The binder in this study, a nanobody, covered an exposed strand of the preprotein translocase subunit SecB, together with the hydrophobic face of a nearby helix and parts of the neighbouring loops. All structures and binding effects described here were computed rather than measured, and may be mistaken.

Target sequence: MNVIGFNFTKIEASRSQEFKPGFTITTDIEFTDVREHALDVLKDGQAMIVSFLYRINYKDKKKDIATVYFEGDITLSVSKEEAKDITKQWKKRKLPNSFKIPFFNLILKKCTPKALIIEEDIGIPNHLPLPKIGPGQAPQEDEE

Starting nanobody: EVQLVESGGGLVQAGGSLRLSCVASGIPLNPYPQAWYRQPPGNERDWVATIYPNGTDYADSVKGRFTVSRDNAKNTLYLQMNSLEPEDTATYYCWDKLLKIWGQGTLVTVSS

The predicted pose of the binder on its target:
Amino acid sequence: MNVIGFNFTKIEASRSQEFKPGFTITTDIEFTDVREHALDVLKDGQAMIVSFLYRINYKDKKKDIATVYFEGDITLSVSKEEAKDITKQWKKRKLPNSFKIPFFNLILKKCTPKALIIEEDIGIPNHLPLPKIGPGQAPQEDEE
Amino acid sequence: EVQLVESGGGLVQAGGSLRLSCVASGIPLNPYPQAWYRQPPGNERDWVATIYPNGTDYADSVKGRFTVSRDNAKNTLYLQMNSLEPEDTATYYCWDKLLKIWGQGTLVTVSS
């Protein structure tokens, strides 16, 4: 399988005016659609599109106080056998396990830098811990 | 392969302590949320605790007794269980929320 395209189709972010410490952060990735792409790229292969969403939620207790949200499409060139397996599994709203990790890594690679920029733009804490400079210490033991 | 492997279960006396580990391979645990769940014999899987990049949350039944933590250098999630009760007897599973994968579980038996 070869990835031949990646396109954002929606970029959206919001924050509450009452942004306070004590929130939790979650990152979610979901695959939302799989379809054949009518491209005459190769006679022995099939072009396919896998749509995804990427969402970072900042929650105070149960209330959303900030969100960063992307939608996008991954365009693939696969064998006709791979295309049949993908289509079969998508009828059950699944993807072959061999595709999940490459897709998650690609989505993270493309979405993470953009999310960090947007978080700075709207004045919310980064969803990733960034390196800090501080007093040097030996590596911490497990919490007890 | 991406896997979560729990360990540290076993037989323990009531009032005792046990530390469970969940070692991740093929994906970094930080900064994504992970959780511990448990399945008592003959019952459904119950949520125990969740660790977030910037905090933790616990089921009421385990607050003050259990502590979830993460060692990023070892890519390992922990559950420290103190003051164990027979009701804590269950198979304990770790769960990665991003990838939506479970470990195979580790059995904890608390005898009275």
């Amino acid at each position: 399988m070869n990835v031949i395209g990646f396109n954002f189709t929606k970029i959206e972010a919001s924050r509450s005016q009452e942004f306070k410490p004590g929130f939790t952060i979650t990152t979610d990735i979901e695959f939302t659609d799989v379809r054949e792409h009518a491209l005459d790229v190769l006679k022995d292969g099939q072009a396919m599109i896998v749509s995804f969403l990427y969402r970072i939620n900042y929650k105070d207790k149960k209330k959303d106080i900030a969100t960063v949200y992307f939608e996008g499409d991954i365009t693939l060139s696969v064998s006709k056998e791979e295309a049949k397996d993908i289509t079969k599994q998508w009828k059950k709203r699944k993807l072959p396990n061999s595709f999940k990790i490459p897709f998650f890594n690609l989505i993270l690679k493309k979405c993470t830098p953009k999310a960090l920029i947007i978080e700075e733009d709207i004045g919310i804490p980064n969803h990733l811990p960034l390196p800090k400079i501080g007093p040097g210490q030996a590596p911490q033991e497990d919490e007890e | 392969e991406v896997q979560l492997v729990e360990s540290g279960g076993g037989l323990v006396q009531a009032g005792g302590s046990l530390r469970l580990s969940c070692v991740a391979s093929g994906i970094p645990l930080n900064p994504y949320p992970q959780a511990w769940y448990r399945q008592p014999p003959g019952n459904e899987r119950d949520w125990v605790a969740t660790i977030y990049p910037n905090g933790t949350d616990y089921a009421d039944s385990v607050k003050g007794r259990f502590t979830v933590s993460r060692d990023n250098a070892k890519n390992t999630l922990y559950l420290q269980m103190n003051s164990l009760e027979p009701e804590d007897t269950a198979t304990y599973y770790c769960w990665d929320k991003l990838l939506k994968i479970w470990g195979q579980g580790t059995l904890v038996t608390v005898s009275s």

Residues are numbered sequentially along each chain, not by an antibody scheme. At the start, the binder's CDR2 lay along target residues 23 to 26, and CDR1 reached Thr26, Thr27, Leu108 and Leu128. CDR3 met strand residues 26 to 29 and the helix residues Ile101 and Phe104. Each trial altered the best design so far, called the parent.

## Trial 1: positions 30, 31 and 57

Asn30Gly and Pro31Leu in CDR1, with Asp57Glu in CDR2, outperformed the starting design in silico. Pro31 had rested on the target's Leu128, whereas Leu31 lay against Pro129, another nonpolar loop residue. Glu57 reached target Thr24, where the shorter aspartate had made no lasting contact, and position 30 only grazed Pro129 before and after. The binder also shifted, and its Tyr32 left Leu108. The credit could not be divided, and all three replacements passed into the new parent.

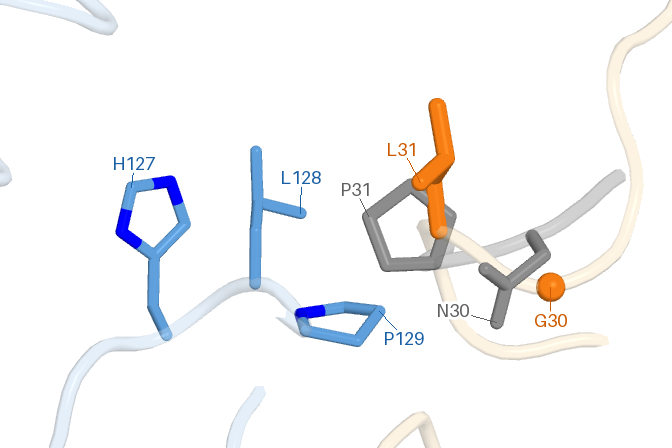
Pro31Leu and Asn30Gly near target His127, Leu128 and Pro129, with old side chains in gray, new ones in orange and target residues in blue. Only one of the repeated predictions is pictured each time, with dashes for its possible hydrogen bonds; the text counts only contacts that most of the models share.

## Trial 2: position 99

Leu99Val in CDR3 gave a predicted loss and was not kept. Both side chains touched Phe104 on the target helix, so the contacts alone did not explain the result. Valine is shorter and branches nearer the backbone, and it may have covered the aromatic ring less well.

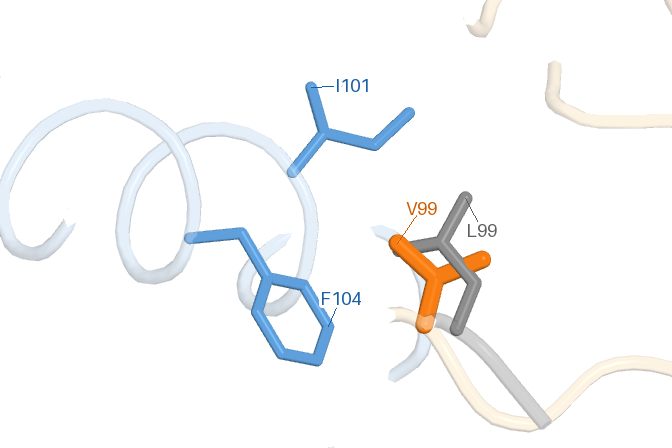
Leu99Val beside target Ile101 and Phe104.

## Trial 3: positions 31, 58 and 98

Together, Leu31Arg, Tyr58Val and Leu98Glu were predicted to be severely damaging. The variant could not be placed reliably on the target. In the parent, Leu31 had touched target Pro129, Tyr58 had touched Asp142, and Leu98 had nestled among Thr27, Ile29 and Phe104. Putting charges on largely nonpolar surfaces was a plausible cause, although no replacement was isolated.

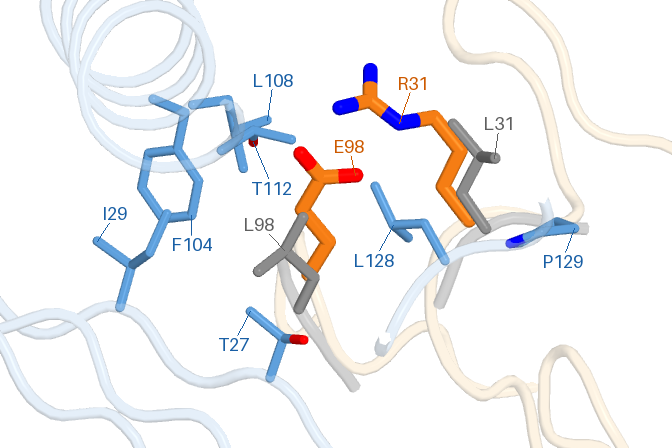
Leu98Glu and Leu31Arg overlaid on the parent's pose, near target Thr27, Ile29, Phe104, Leu128 and Pro129.

## Trial 4: positions 54, 57 and 98

A large predicted loss followed Asn54Pro, Glu57Leu and Leu98Ala, and the binding geometry became uncertain. Asn54 in CDR2 had formed a hydrogen bond to the backbone of target Phe23, and proline has no hydrogen to donate. Alanine would remove most of Leu98's hydrophobic bulk, while Leu57 would change the group facing target Thr24. Any of these could have contributed.

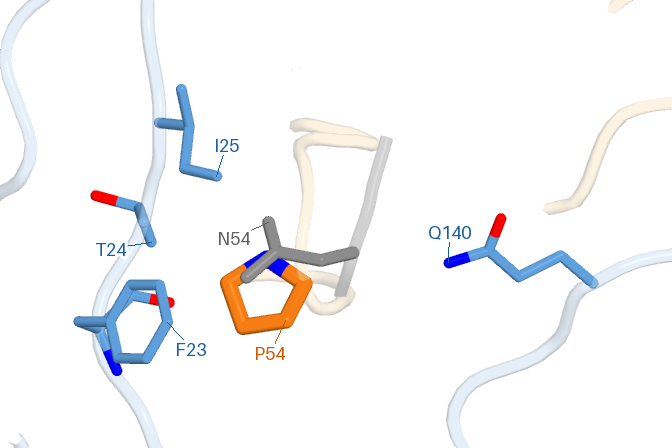
Asn54Pro overlaid on the parent's pose, near target Phe23, Thr24 and Ile25.

## Trial 5: position 33

With Pro33Tyr in CDR1, the design underperformed badly in silico. Proline had sat against Thr26 on the target strand, but no dependable complex emerged with tyrosine. The large ring may not have fitted so close to the strand, or the loop may have needed proline's rigidity.

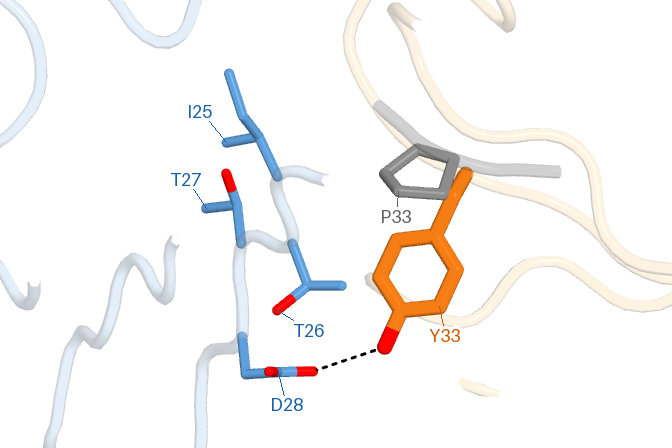
Pro33Tyr beside target residues Ile25 to Asp28.

## Trial 6: position 97

Lys97Arg in CDR3 was predicted to be advantageous, and the variant became the parent. Like lysine, arginine lay against target Thr26 and formed a salt bridge with Asp28. Since the partners were unchanged, the reason can only be inferred: the flat guanidinium group may have offered the carboxylate better hydrogen-bonding geometry.

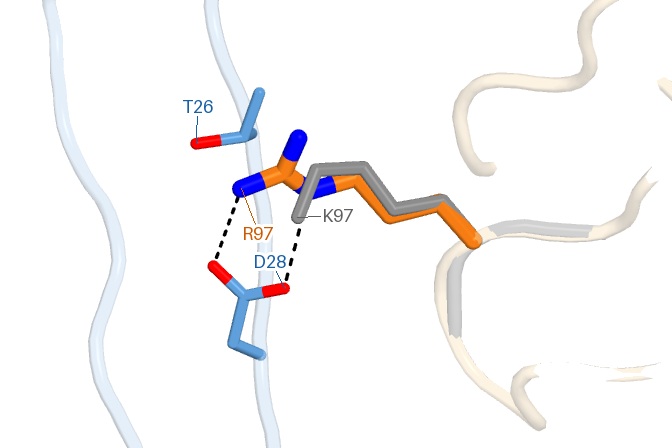
Lys97Arg with target Thr26 and Asp28.

## Trial 7: positions 31, 57 and 99

The combination of Leu31Trp, Glu57Leu and Leu99Asn produced a heavy predicted loss. Its position on the target was left unresolved. In the parent, Leu31 had touched target Leu128 and Pro129, Glu57 had touched Thr24, and Leu99 had lain on Ile101 and Phe104. Tryptophan may have crowded the target loop, and polar asparagine would suit the helix poorly, but the effects could not be separated.

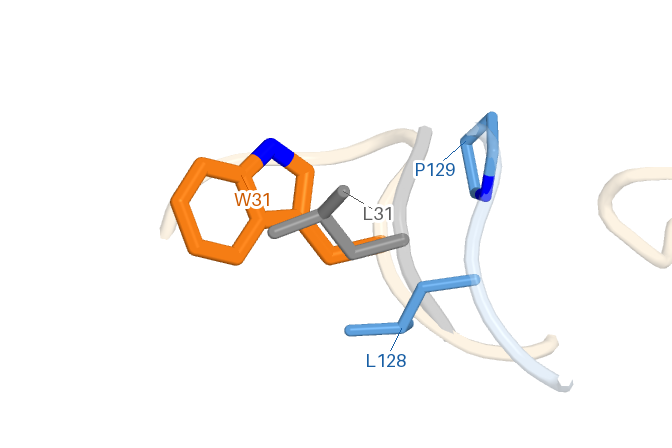
Leu31Trp overlaid on the parent's pose, near target Leu128 and Pro129.

## Trial 8: position 52

Tyr52Gln in CDR2 underperformed the parent in silico. Tyrosine had spanned target Thr24 and Thr26, which project from the same side of the strand, whereas glutamine kept only Thr24. A new contact between binder Pro53 and target Pro129 did not make up the difference. The broad ring probably covered the threonines better than a narrow, flexible chain could.

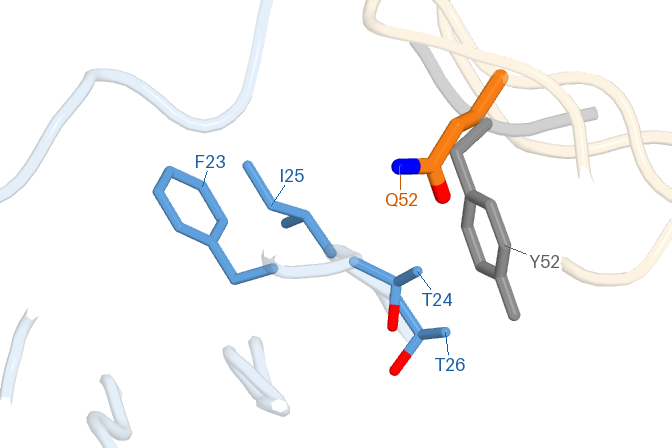
Tyr52Gln beside target residues Phe23 to Thr26.

## Trial 9: position 98

Leu98Asn in CDR3 was predicted to be highly damaging. Leucine had occupied the junction of strand and helix, touching target Thr27, Ile29, Phe104 and Leu108, and without it no credible binding mode was found. Asparagine is similar in size, which suggested that polarity was the problem: an amide is costly to bury where it has few hydrogen-bonding partners.

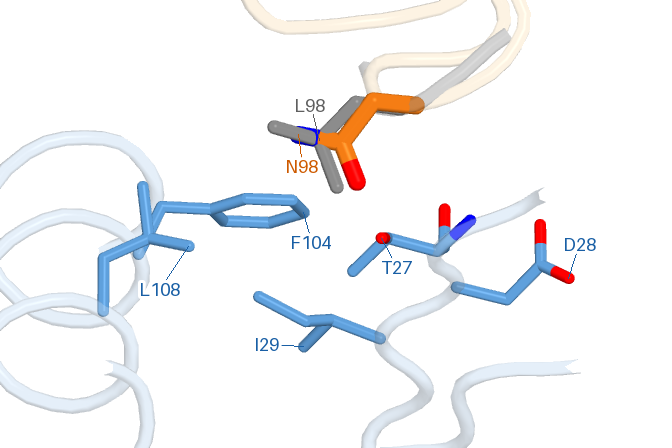
Leu98Asn overlaid on the parent's pose, among target Thr27, Ile29, Phe104 and Leu108.

## Trial 10: position 32

Tyr32His in CDR1 brought a large predicted loss. Tyrosine had lain against target Thr27 and Leu128, but the smaller, more polar histidine held no stable contact. The binder moved, its Leu31 leaving Pro129 and its Leu98 leaving Thr27. Tyr32 therefore seemed to brace nearby contacts as well as make its own.

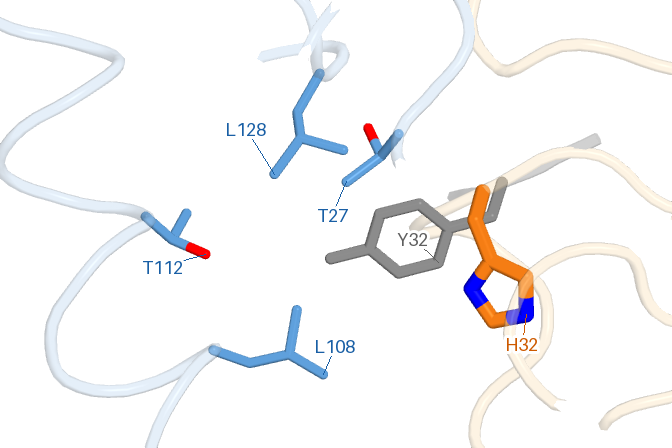
Tyr32His near target Thr27, Leu108, Thr112 and Leu128.

## Trial 11: position 55

Gly55Glu in CDR2 gave a predicted gain and was carried into the parent. Glycine had made no consistent contact, and glutamate only brushed target Gly22, Phe23 and Thr24. Such light contact did not fully explain the gain, though a long polar side chain may have extended the edge of the interface while keeping its charge in water.

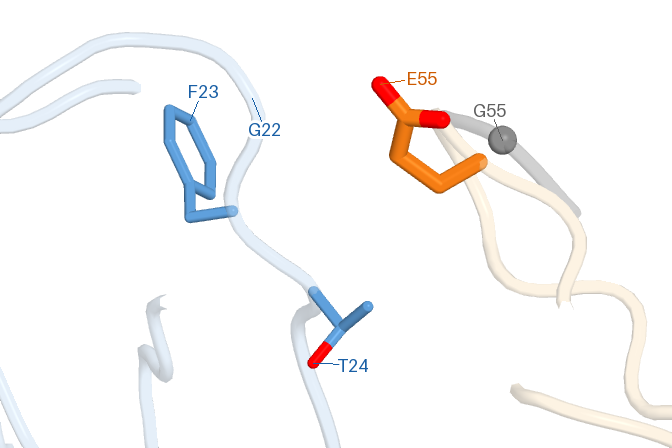
Gly55Glu near target Gly22, Phe23 and Thr24.

## Trial 12: position 97

The Arg97Tyr variant underperformed its parent by a wide margin in silico. Arginine had touched target Thr26 and paired with Asp28, whereas the variant had no well-defined place on the target. Tyrosine can donate a hydrogen bond but carries no positive charge, so loss of the salt bridge was a likely cause.

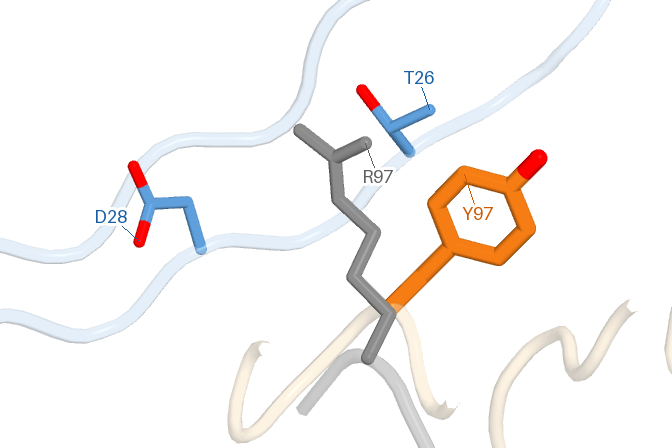
Arg97Tyr with target Thr26 and Asp28.

## Trial 13: positions 52, 54 and 98

Tyr52Leu, Asn54Trp and Leu98Ile were jointly predicted to be very damaging, leaving no trustworthy model of the complex. They removed the ring over target Thr24 and Thr26 and the amide at the Phe23 backbone, and reshaped the side chain facing Thr27, Ile29 and Phe104. Isoleucine is a conservative substitute for leucine, but this trial could not show whether it was tolerated alone.

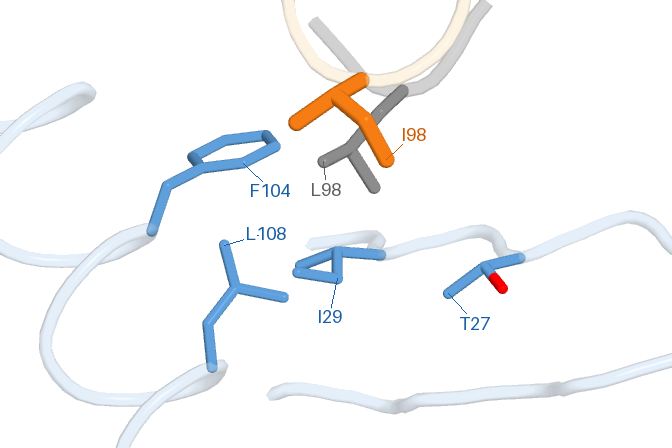
Leu98Ile overlaid on the parent's pose, among target Thr27, Ile29, Phe104 and Leu108.

## Trial 14: position 97

For Arg97Phe, the result was a steep predicted loss. The binder could no longer be positioned with confidence. A phenyl ring might cover target Thr26 as arginine had, but it offers Asp28 neither a charge nor a hydrogen bond. As with tyrosine, aromatic bulk apparently could not stand in for the ion pair.

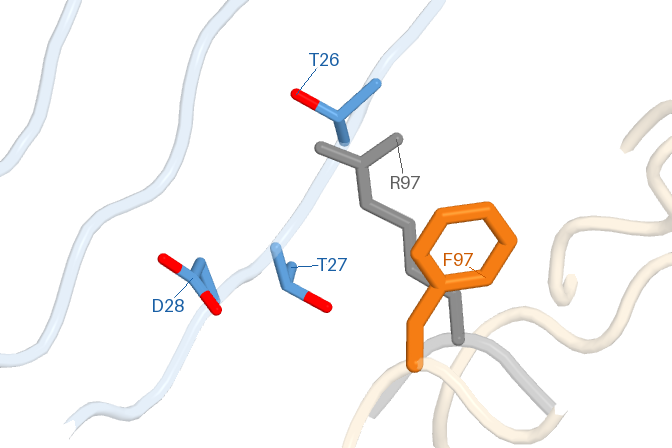
Arg97Phe near target Thr26, Thr27 and Asp28.

## Trial 15: position 99

Leu99Gln was predicted to be strongly damaging. Glutamine still touched target Phe104, as leucine had, and binder Glu55 even settled against Thr24, so no lost contact accounted for the result. A polar amide was probably a poor cover for the hydrophobic helix face. The milder loss with valine, nonpolar but short, fitted this reading.

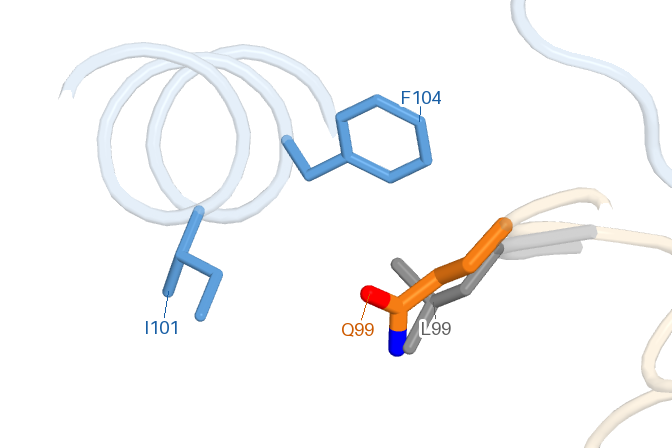
Leu99Gln beside target Ile101 and Phe104.

## Trial 16: positions 31, 55 and 97

Combining Leu31Pro, Glu55His and Arg97Thr led to a large predicted loss. Proline preserved the contacts with target Leu128 and Pro129, and His55 lay against Thr24, which glutamate had only skimmed. Thr97, however, lost Thr26 and the salt bridge, making only glancing contact with Thr27 and Asp28. Binder Lys100 paired with Asp28 instead, without rescuing the design. The loss of arginine was the likeliest cause, though not an isolated one.

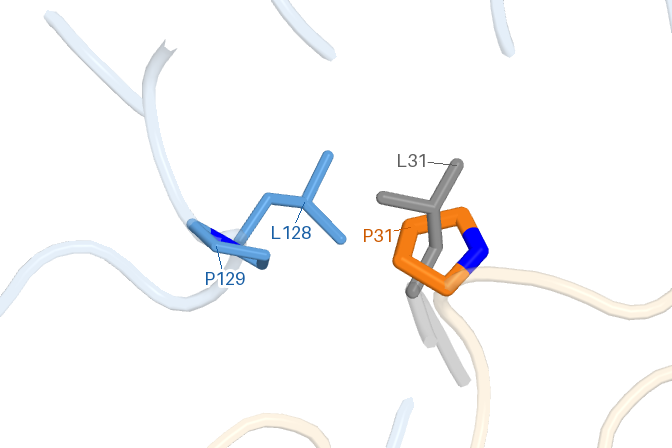
Leu31Pro beside target Leu128 and Pro129.

## Trial 17: positions 52, 54 and 98

A variant carrying Tyr52Arg, Asn54Gly and Leu98Ser greatly underperformed in silico, with no convincing fit to the target. It gave up the ring over target Thr24 and Thr26, the side chain at the Phe23 hydrogen bond, and the leucine against Thr27, Ile29 and Phe104. Given the result with Leu98Asn, the small polar serine might have been enough to cause the loss.

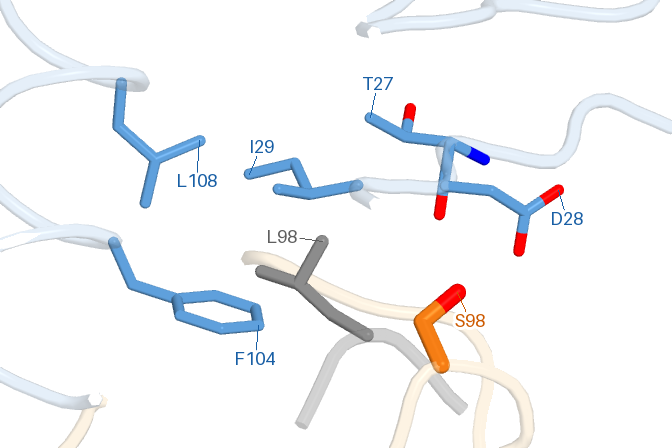
Leu98Ser overlaid on the parent's pose, among target Thr27, Ile29, Phe104 and Leu108.

## Trial 18: position 97

Arg97Val caused a major predicted loss, and the binder's placement was unreliable. Short and uncharged, valine could not reproduce arginine's reach across target Thr26 to Asp28. Every uncharged residue tried here, large or small, appeared in a much poorer design, which pointed to a need for the positive charge.

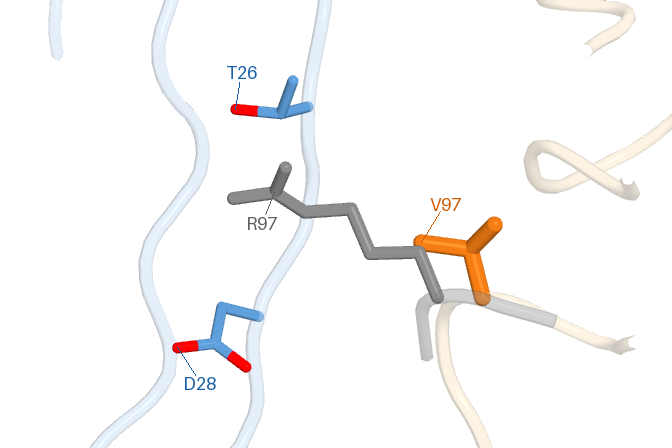
Arg97Val with target Thr26 and Asp28.

## The final design

The best design was the one from trial 11, carrying Asn30Gly, Pro31Leu, Gly55Glu, Asp57Glu and Lys97Arg. It far outperformed the starting nanobody in silico, and its interface was predicted with confidence.

Final nanobody: EVQLVESGGGLVQAGGSLRLSCVASGIPLGLYPQAWYRQPPGNERDWVATIYPNETEYADSVKGRFTVSRDNAKNTLYLQMNSLEPEDTATYYCWDRLLKIWGQGTLVTVSS

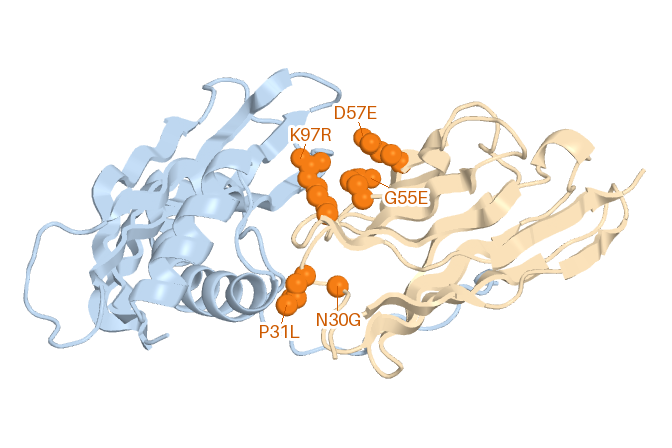
The final complex, with the target in pale blue, the binder in pale orange and the side chains that differ from the start as orange spheres.

## What the target wants from a binder

In CDR3, the predictions favored a long, positively charged side chain at position 97 to pair with target Asp28, with arginine ahead of lysine. Beside it they favored leucine at 98, between Thr27, Ile29 and Phe104, and at 99, against Phe104.

Along the target strand, they favored Tyr32 between Thr27 and Leu128, a compact Pro33 against Thr26, and Tyr52 across Thr24 and Thr26. Binder Asn54 kept its hydrogen bond to the Phe23 backbone, although it was never varied alone. At the rim, glutamate at 55 was predicted to help, while Gly30, Leu31 and Glu57 were supported only as a group.

The changes to avoid, according to the predictions, were removing the charge at 97, placing polar side chains at 98 or 99, shortening Leu99, giving up the tyrosines at 32 or 52, and putting a bulky ring at 33.